Biochemist: The starting design is a 91-residue minibinder set against a PqqD family protein from Emticicia. How does it sit?

Target: MYAINENRILLTELGDEGILFDLQTNDYVSLNETLFKIMKGIEQGNNIDAIIEQLCNEFQVSEADCRADVNLALTELEAKTYIVKCVS

Starting design: RRVRFGELPPDAEDVIELIAERVREGEDVSLGAPPNSGQFALRFNDEGVTIIVDYKRRKLVFLSDSGAASYDLSDEDIEDLRLIKEFVERR

Here is the predicted structure of the unmutated complex.
């Protein structure tokens, strides 16, 4: 289970896309629709399996491919400390 | 002596003054962020500037081609931004 590191980033929805602003570095990126939906799912408290299921249904891609892409994104986001593992 | 959006304003009050001036002048501005998200956003399309207000964090984020910055918001700043949002919504 992951959570948004709210002290590190600010996430803003603009249509189907989003902006991720790094409050420490003042860097920002535009999130494509897929990555934005991953981040919103994490923000809403959904577990990763639920997020993968939603993405697979919405984009009609294989579960295996979707899981691989999500896990890669999670690894990169965690490495930057934009998301953190929940301790509970 | 008019501060242009291409420069990073030194504080939140200067950002708010720039926003208010542009909105009153009828600049092409789009509202972003969902209602009830605890945020609102303004996109000044001709200038390529995006302003994000996060009420929970009390932060204003200024995004431009020249760079990006964030600012802490006072209670007065938040009230001013709320009034600006209402004005844009009614246009």
């Amino acid at each position: 289970m992951y959570a948004i590191n709210e002290n590190r980033i600010l996430l803003t929805e603009l249509g189907d896309e989003g902006i991720l602003f790094d409050l420490q570095t003042n860097d920002y990126v535009s999130l494509n629709e897929t990555l934005f939906k991953i981040m919103k799912g994490i923000e809403q408290g959904n577990n990763i399996d639920a997020i993968i299921e939603q993405l697979c249904n919405e984009f009609q891609v294989s579960e295996a491919d979707c899981r691989a892409d999500v896990n890669l994104a999670l690894t990169e986001l965690e490495a930057k400390t934009y998301i953190v593992k929940c301790v509970s | 002596r008019r501060v242009r959006f291409g420069e990073l304003p030194p504080d939140a009050e200067d950002v708010i003054e720039l926003i208010a001036e542009r909105v009153r002048e009828g600049e092409d501005v789009s509202l972003g962020a969902p209602p009830n998200s605890g945020q609102f956003a303004l996109r000044f399309n001709d200038e390529g500037v995006t302003i994000i207000v996060d009420y929970k964090r009390r932060k204003l984020v200024f995004l431009s081609d020249s760079g990006a910055a964030s600012y802490d918001l006072s209670d007065e700043d938040i009230e001013d931004l709320r009034l600006i949002k209402e004005f844009v919504e009614r246009r």

Structural biologist: Its sheet lies across the target's strands. Binder Ile52, Val61, Leu63, Ala68 and Ser70 cover a largely hydrophobic patch of target Thr12, Ile19, Phe21 and Tyr28, while binder Ala33, Gln39 and Arg57 hydrogen-bond to the target's backbone. All structures and changes in binding here are predictions rather than measurements.

Biochemist: What happens with the swaps G32L, I52L, R57Q and A68R?

Structural biologist: Gly32 grazes target Leu14, Ile52 meets target Thr12 and Ile19, Arg57 bonds to the backbone of target Glu6 and Ile9, and Ala68 touches target Tyr28. The mutant underperforms in silico. Arg68 gains a salt bridge with target Asp27, but the shorter Gln57 loses Glu6, and Ala33 and Gln39 give up original hydrogen bonds. Those losses may outweigh the gains.

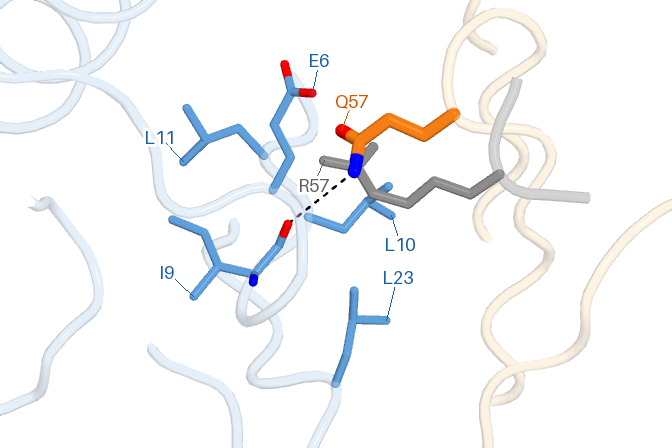
R57Q near target Glu6, Ile9 and Leu10, with the old side chain gray, the new one orange and target residues blue. In every panel, a dashed line is a polar contact in that particular model; the description keeps to bonds found in a majority of the models.

Biochemist: And E27A, G32S, N36G and A68G?

Structural biologist: Binder Glu27 and Asn36 make no lasting contact, while Gly32 and Ala68 lie by target Leu14 and Tyr28. The modelled interface is about as good as before. Ser32 bonds to the backbone of target Glu13 as Ala33 lets go of it, possibly an even trade.

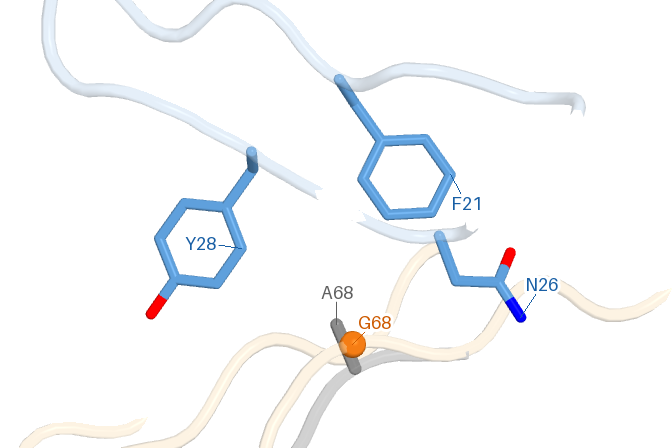
A68G beside target Phe21, Asn26 and Tyr28.

Biochemist: What about L63I with S70A?

Structural biologist: Both original residues rest on target Phe21, and Leu63 also meets target Tyr28. This mutant ties in silico, so the start remains the working design. Ile63 exchanges Phe21 for target Ile19 and Ala70 keeps Phe21, apparently giving similar hydrophobic cover.

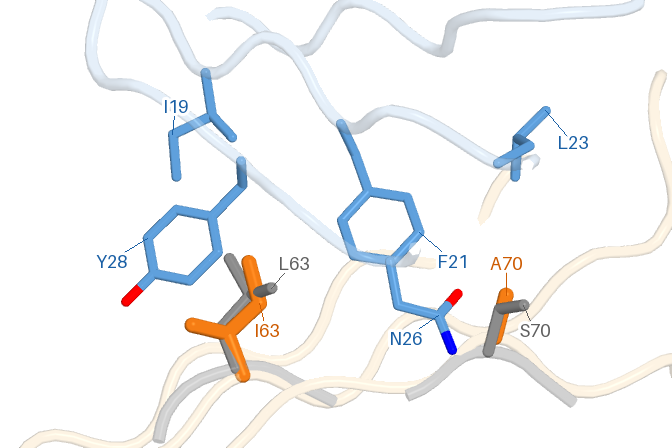
L63I and S70A with target Ile19, Phe21 and Tyr28.

Biochemist: How do A33L and I52K fare?

Structural biologist: Ala33 pairs backbone to backbone with target Glu13, and Ile52 lies against target Thr12 and Ile19. The modelled interface deteriorates sharply, and the binder cannot be placed reliably. Burying a charged lysine is a plausible cause, though the bulkier Leu33 could contribute.

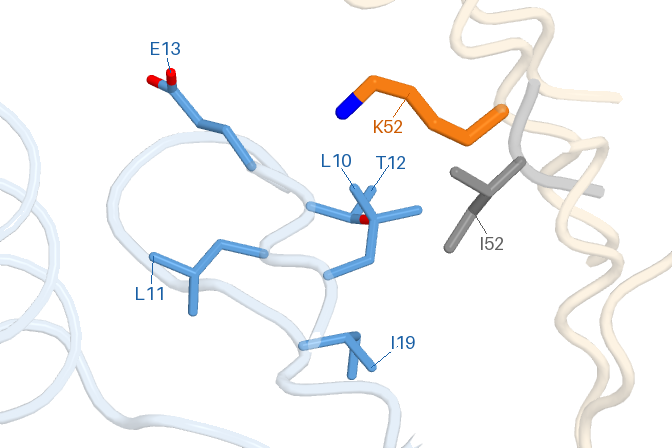
I52K near target Thr12 and Ile19.

Biochemist: Suppose G32S, E47P, L63I and S70A come together?

Structural biologist: Gly32 skims target Leu14, Glu47 sits in a loop without lasting contact, and Leu63 and Ser70 share target Phe21. The modelled interface improves, making this the working design. Ser32 rests against Leu14 and replaces Ala33 in bonding to target Glu13's backbone, while Ile63 reaches target Ile19. Since L63I with S70A is neutral, the gain may come from the serine, from proline stiffening its loop, or from the combination.

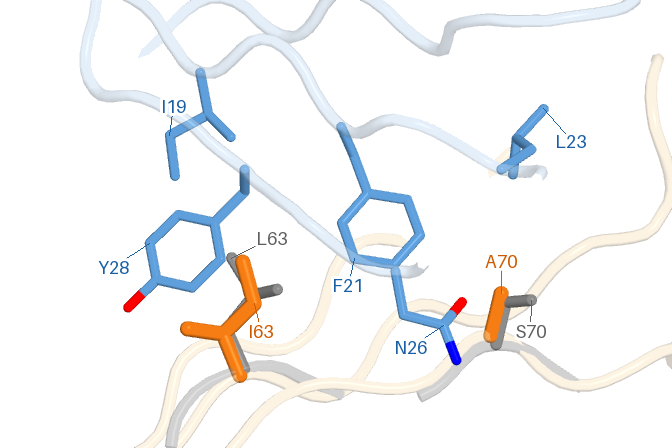
L63I and S70A facing target Ile19, Phe21 and Tyr28.

Biochemist: What do R43W and A68Q do?

Structural biologist: Arg43 leans on target Leu14, and Ala68 on target Tyr28. The predicted result is essentially unchanged. Trp43 keeps Leu14, and Gln68 adds target Phe21 and a bond to target Asn26's backbone, so extra contacts need not bring a gain.

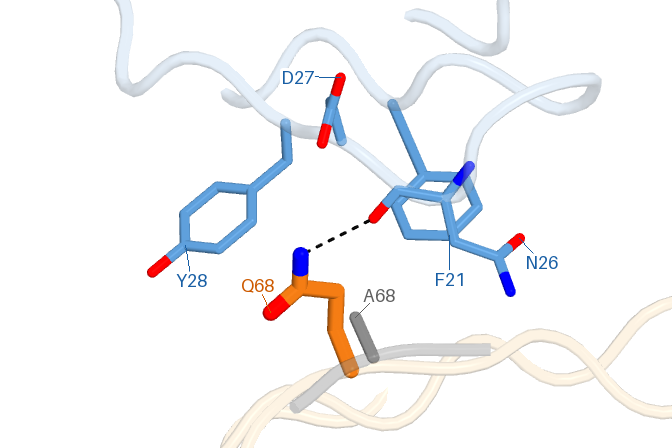
A68Q among target Phe21, Asn26 and Tyr28.

Biochemist: And K56D with V61D?

Structural biologist: Lys56 brushes target Glu6, and Val61 sits against target Phe21. The mutant underperforms severely in silico, with no dependable bound arrangement. Aspartate is probably costly to bury against an aromatic ring, and Asp56 may also repel Glu6.

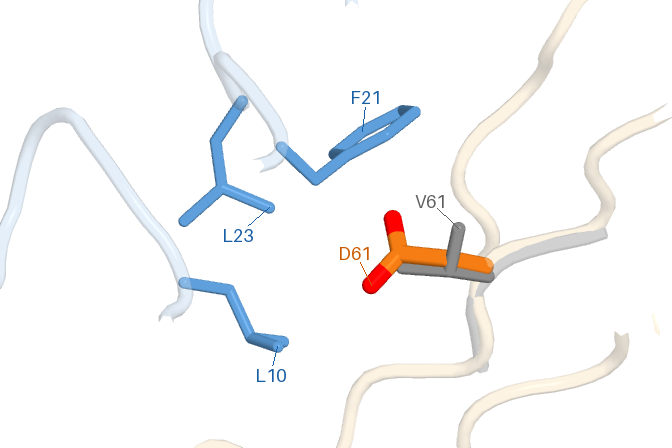
V61D laid onto the earlier design's pose, near target Leu10, Phe21 and Leu23.

Biochemist: What comes of I52V, R57F, S64D and A69L?

Structural biologist: Ile52 meets target Thr12 and Ile19, and Arg57 holds the target's backbone. Ser64 grazes target Tyr28, and Ala69 target Phe21 and Asn26. Here the modelled interface deteriorates. Phe57 touches target Leu10 and Leu23 but cannot supply arginine's hydrogen bonds, and the smaller Val52 loses Ile19. Either loss could matter.

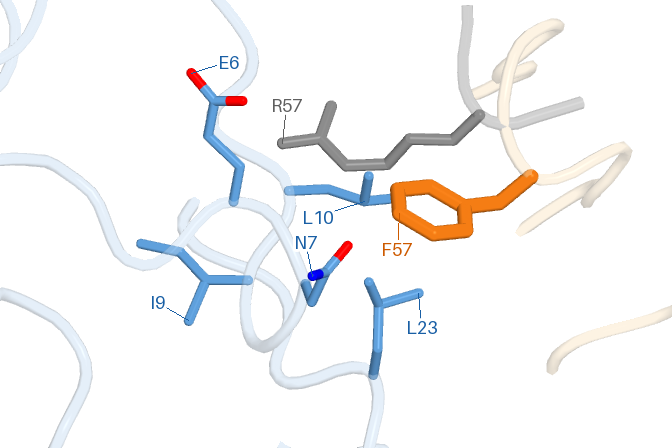
R57F near target Glu6, Ile9, Leu10 and Leu23.

Biochemist: How about Q39A and A41S?

Structural biologist: Gln39 hydrogen-bonds to target Thr12 and the backbone of target Leu11, while Ala41 lightly contacts target Thr12 and Leu14. In silico, the mutant underperforms by a wide margin. Ala39 no longer reaches the target, and Ile63 loses target Ile19. The missing glutamine amide is the likeliest cause, though it is not tested alone.

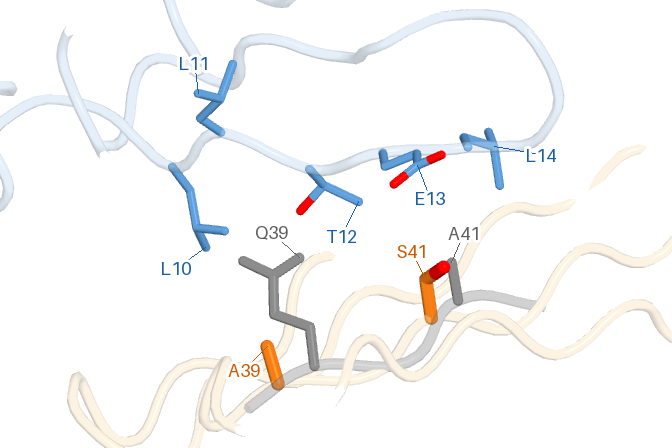
Q39A and A41S beside target Leu11, Thr12 and Leu14.

Biochemist: What about K56R and A69L?

Structural biologist: Lys56 just reaches target Glu6, and Ala69 just reaches target Phe21 and Asn26. The modelled interface holds level. Leu69 stays peripheral, and Arg56 forms a salt bridge with Glu6, perhaps worth little because water competes for both charges.

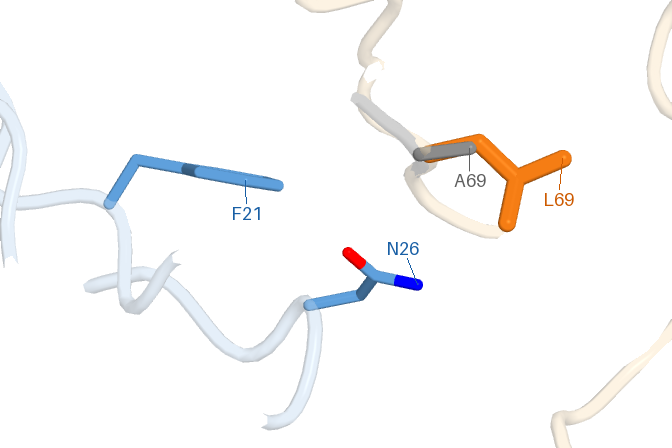
A69L near target Phe21 and Asn26.

Biochemist: And Q39M with A69I?

Structural biologist: Gln39 bonds to target Leu11 and Thr12, and Ala69 skims target Phe21 and Asn26. This pair underperforms in silico. Met39 finds target Leu10 but makes no hydrogen bonds, while Ile69 remains marginal. That suggests position 39 needs polar chemistry as well as length.

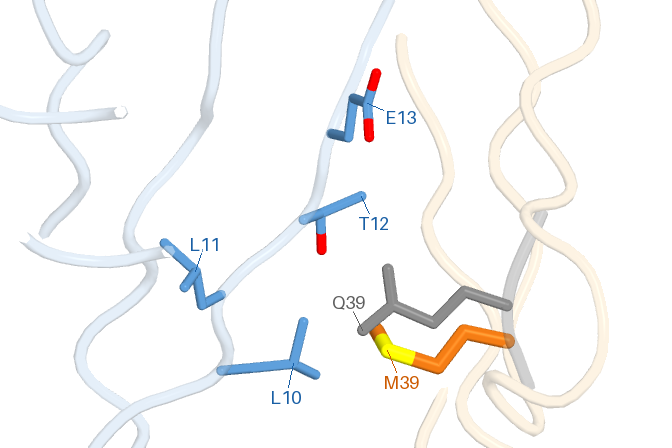
Q39M with target Leu10, Leu11 and Thr12.

Biochemist: What follows from R1G and I63L?

Structural biologist: Arg1 has no regular partner, and Ile63 touches target Ile19 and Tyr28. The mutant matches the working design in silico. Leu63 keeps both contacts and adds target Phe21, so either branched hydrophobic residue seems to serve.

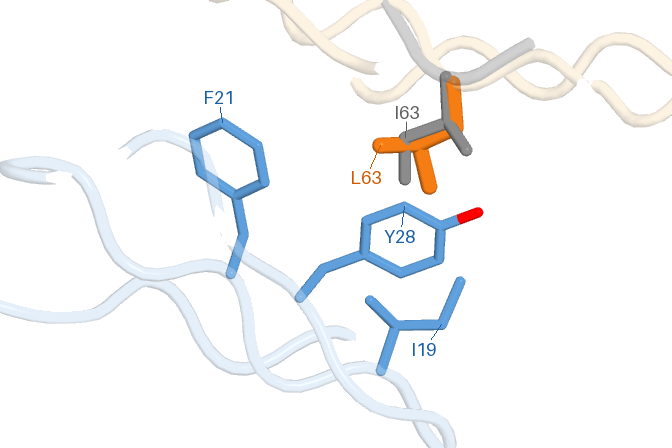
I63L against target Ile19, Phe21 and Tyr28.

Biochemist: And K56R paired with A70S?

Structural biologist: Lys56 grazes target Glu6, and Ala70 rests on target Phe21. There is no appreciable predicted change. Arg56 again bridges to Glu6 without evident benefit, and Ser70 keeps Phe21, suggesting that both small side chains fit.

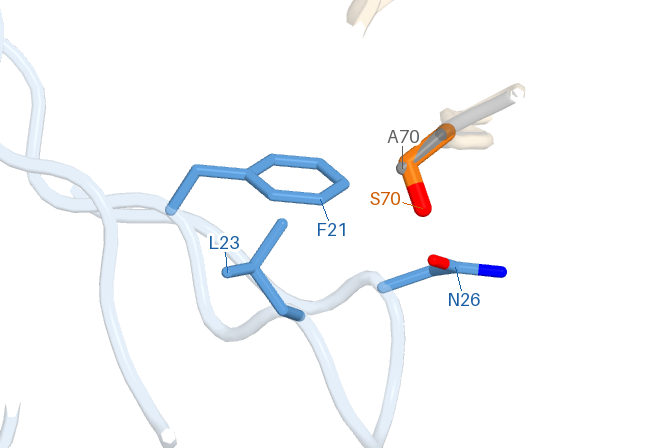
A70S near target Phe21, Leu23 and Asn26.

Biochemist: How do R57F and V61L compare?

Structural biologist: Arg57 bonds to the backbone of target Glu6 and Ile9, and Val61 contacts target Phe21. The modelled interface deteriorates. Leu61 keeps Phe21 and adds target Leu10, but Phe57 merely lies against Glu6 and Leu10. Lost hydrogen bonds are again the likely cost.

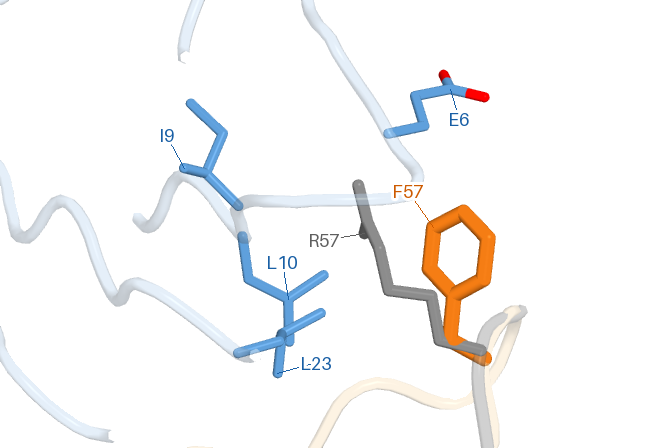
R57F beside target Glu6, Ile9 and Leu10.

Biochemist: What about R1S and V3E?

Structural biologist: Arg1 and Val3, at the binder's amino terminus, have no sustained contact with the target. The mutant outperforms in silico and becomes the working design. Neither Ser1 nor Glu3 engages the target, so contacts do not explain the gain.

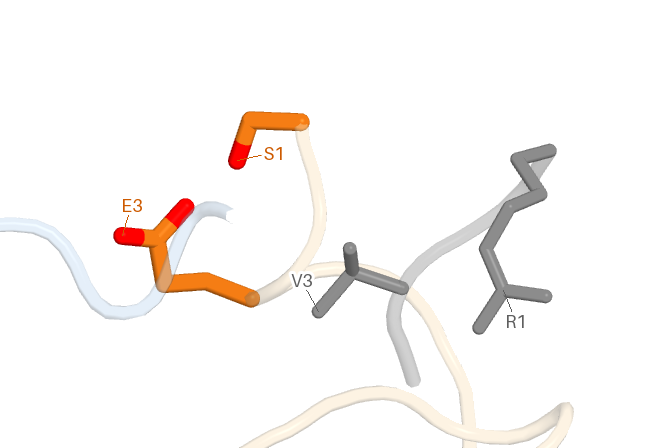
R1S and V3E, with the old binder laid onto the new pose and no target residue close enough to draw.

Biochemist: And R2M, Q39K, A41E and R57K?

Structural biologist: Arg2 has no regular partner, Ala41 brushes target Thr12 and Leu14, and Gln39 and Arg57 bond to the target's backbone. The modelled interface deteriorates greatly. Lys57 forms a salt bridge with target Glu6 and Glu41 meets Leu14, but neither lysine reproduces the backbone bonds. Positive charge alone seems a poor substitute for the geometry of an amide or guanidinium group.

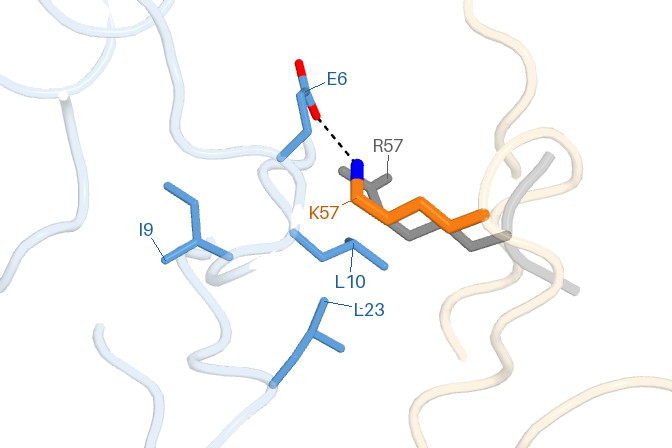
R57K near target Glu6, Ile9 and Leu23.

Biochemist: What happens with V15A and K59I?

Structural biologist: Neither binder Val15, in a helix, nor Lys59, on a strand, contacts the target consistently. The modelled interface improves, and both swaps join the working design. Ile59 lightly touches target Leu10 and Leu23, while Ile52 loses target Ile19. A nonpolar neighbour may suit those leucines better, but the contact is faint and Ala15 could act indirectly.

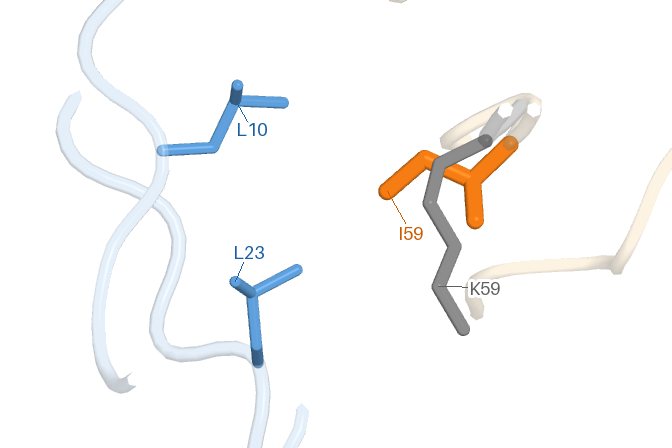
K59I beside target Leu10 and Leu23.

Biochemist: How about P34R with I52V?

Structural biologist: Pro34 rests on target Glu13, and Ile52 on target Thr12. The mutant underperforms in silico, although Arg34 adds a salt bridge with Glu13 and Val52 keeps Thr12. The contacts offer no clear reason, but lost loop rigidity or hydrophobic bulk might matter.

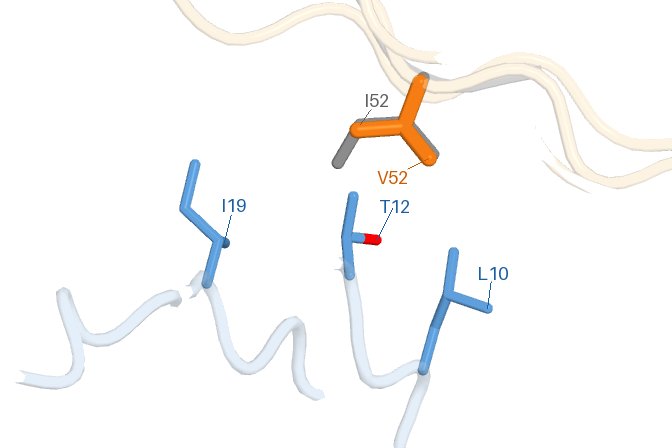
I52V near target Leu10, Thr12 and Ile19.

Biochemist: And R57W with I59Y?

Structural biologist: Arg57 bonds to the backbone of target Glu6 and Ile9 and lies against target Leu10 and Leu23, which Ile59 grazes. The modelled interface deteriorates steeply. Tyr59 meets Leu23, but Trp57 only leans on Glu6. Losing arginine's bonds probably hurts, and the large rings may crowd each other.

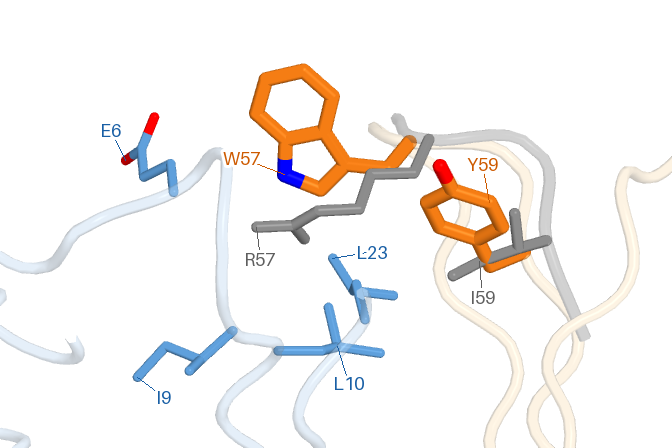
R57W and I59Y with target Glu6, Ile9, Leu10 and Leu23.

Biochemist: Which design comes out best overall?

Structural biologist: The one carrying R1S, V3E, V15A, G32S, E47P, K59I, L63I and S70A. It far outperforms the start in silico, and its interface is confidently predicted.

Final design: SRERFGELPPDAEDAIELIAERVREGEDVSLSAPPNSGQFALRFNDPGVTIIVDYKRRILVFISDSGAAAYDLSDEDIEDLRLIKEFVERR

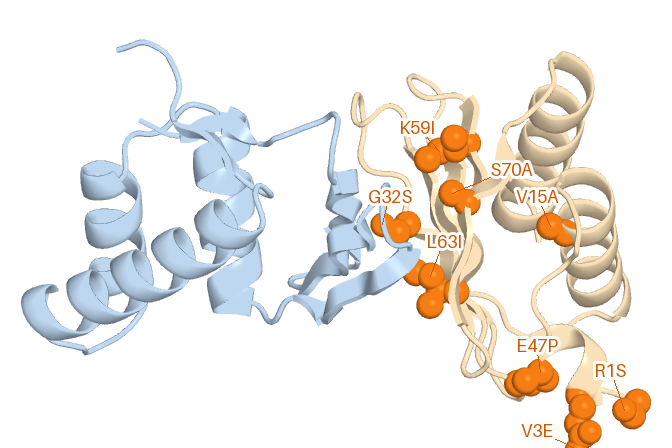
The whole final complex, with the target pale blue, the binder pale orange and side chains that differ from the start as orange spheres.

Biochemist: So what does this target want from a binder?

Structural biologist: The predictions favor hydrogen bonds to its backbone beside a hydrophobic patch. On the binder, that means Gln39 for target Leu11 and Thr12, and Arg57 for target Glu6 and Ile9. Every mutant replacing either underperforms in silico, though always alongside other swaps. Binder Ser32 and Pro34 fit beside target Glu13.

Across the sheet, they favor Ile52 against target Thr12, Val61 against target Phe21, and isoleucine or leucine at 63 against target Ile19 and Tyr28. Alanine or serine serves at 70, isoleucine may help at 59, and 68 seems tolerant. They argue against charges at 52 or 61, aromatic rings at 57, and giving up backbone hydrogen bonds for salt bridges.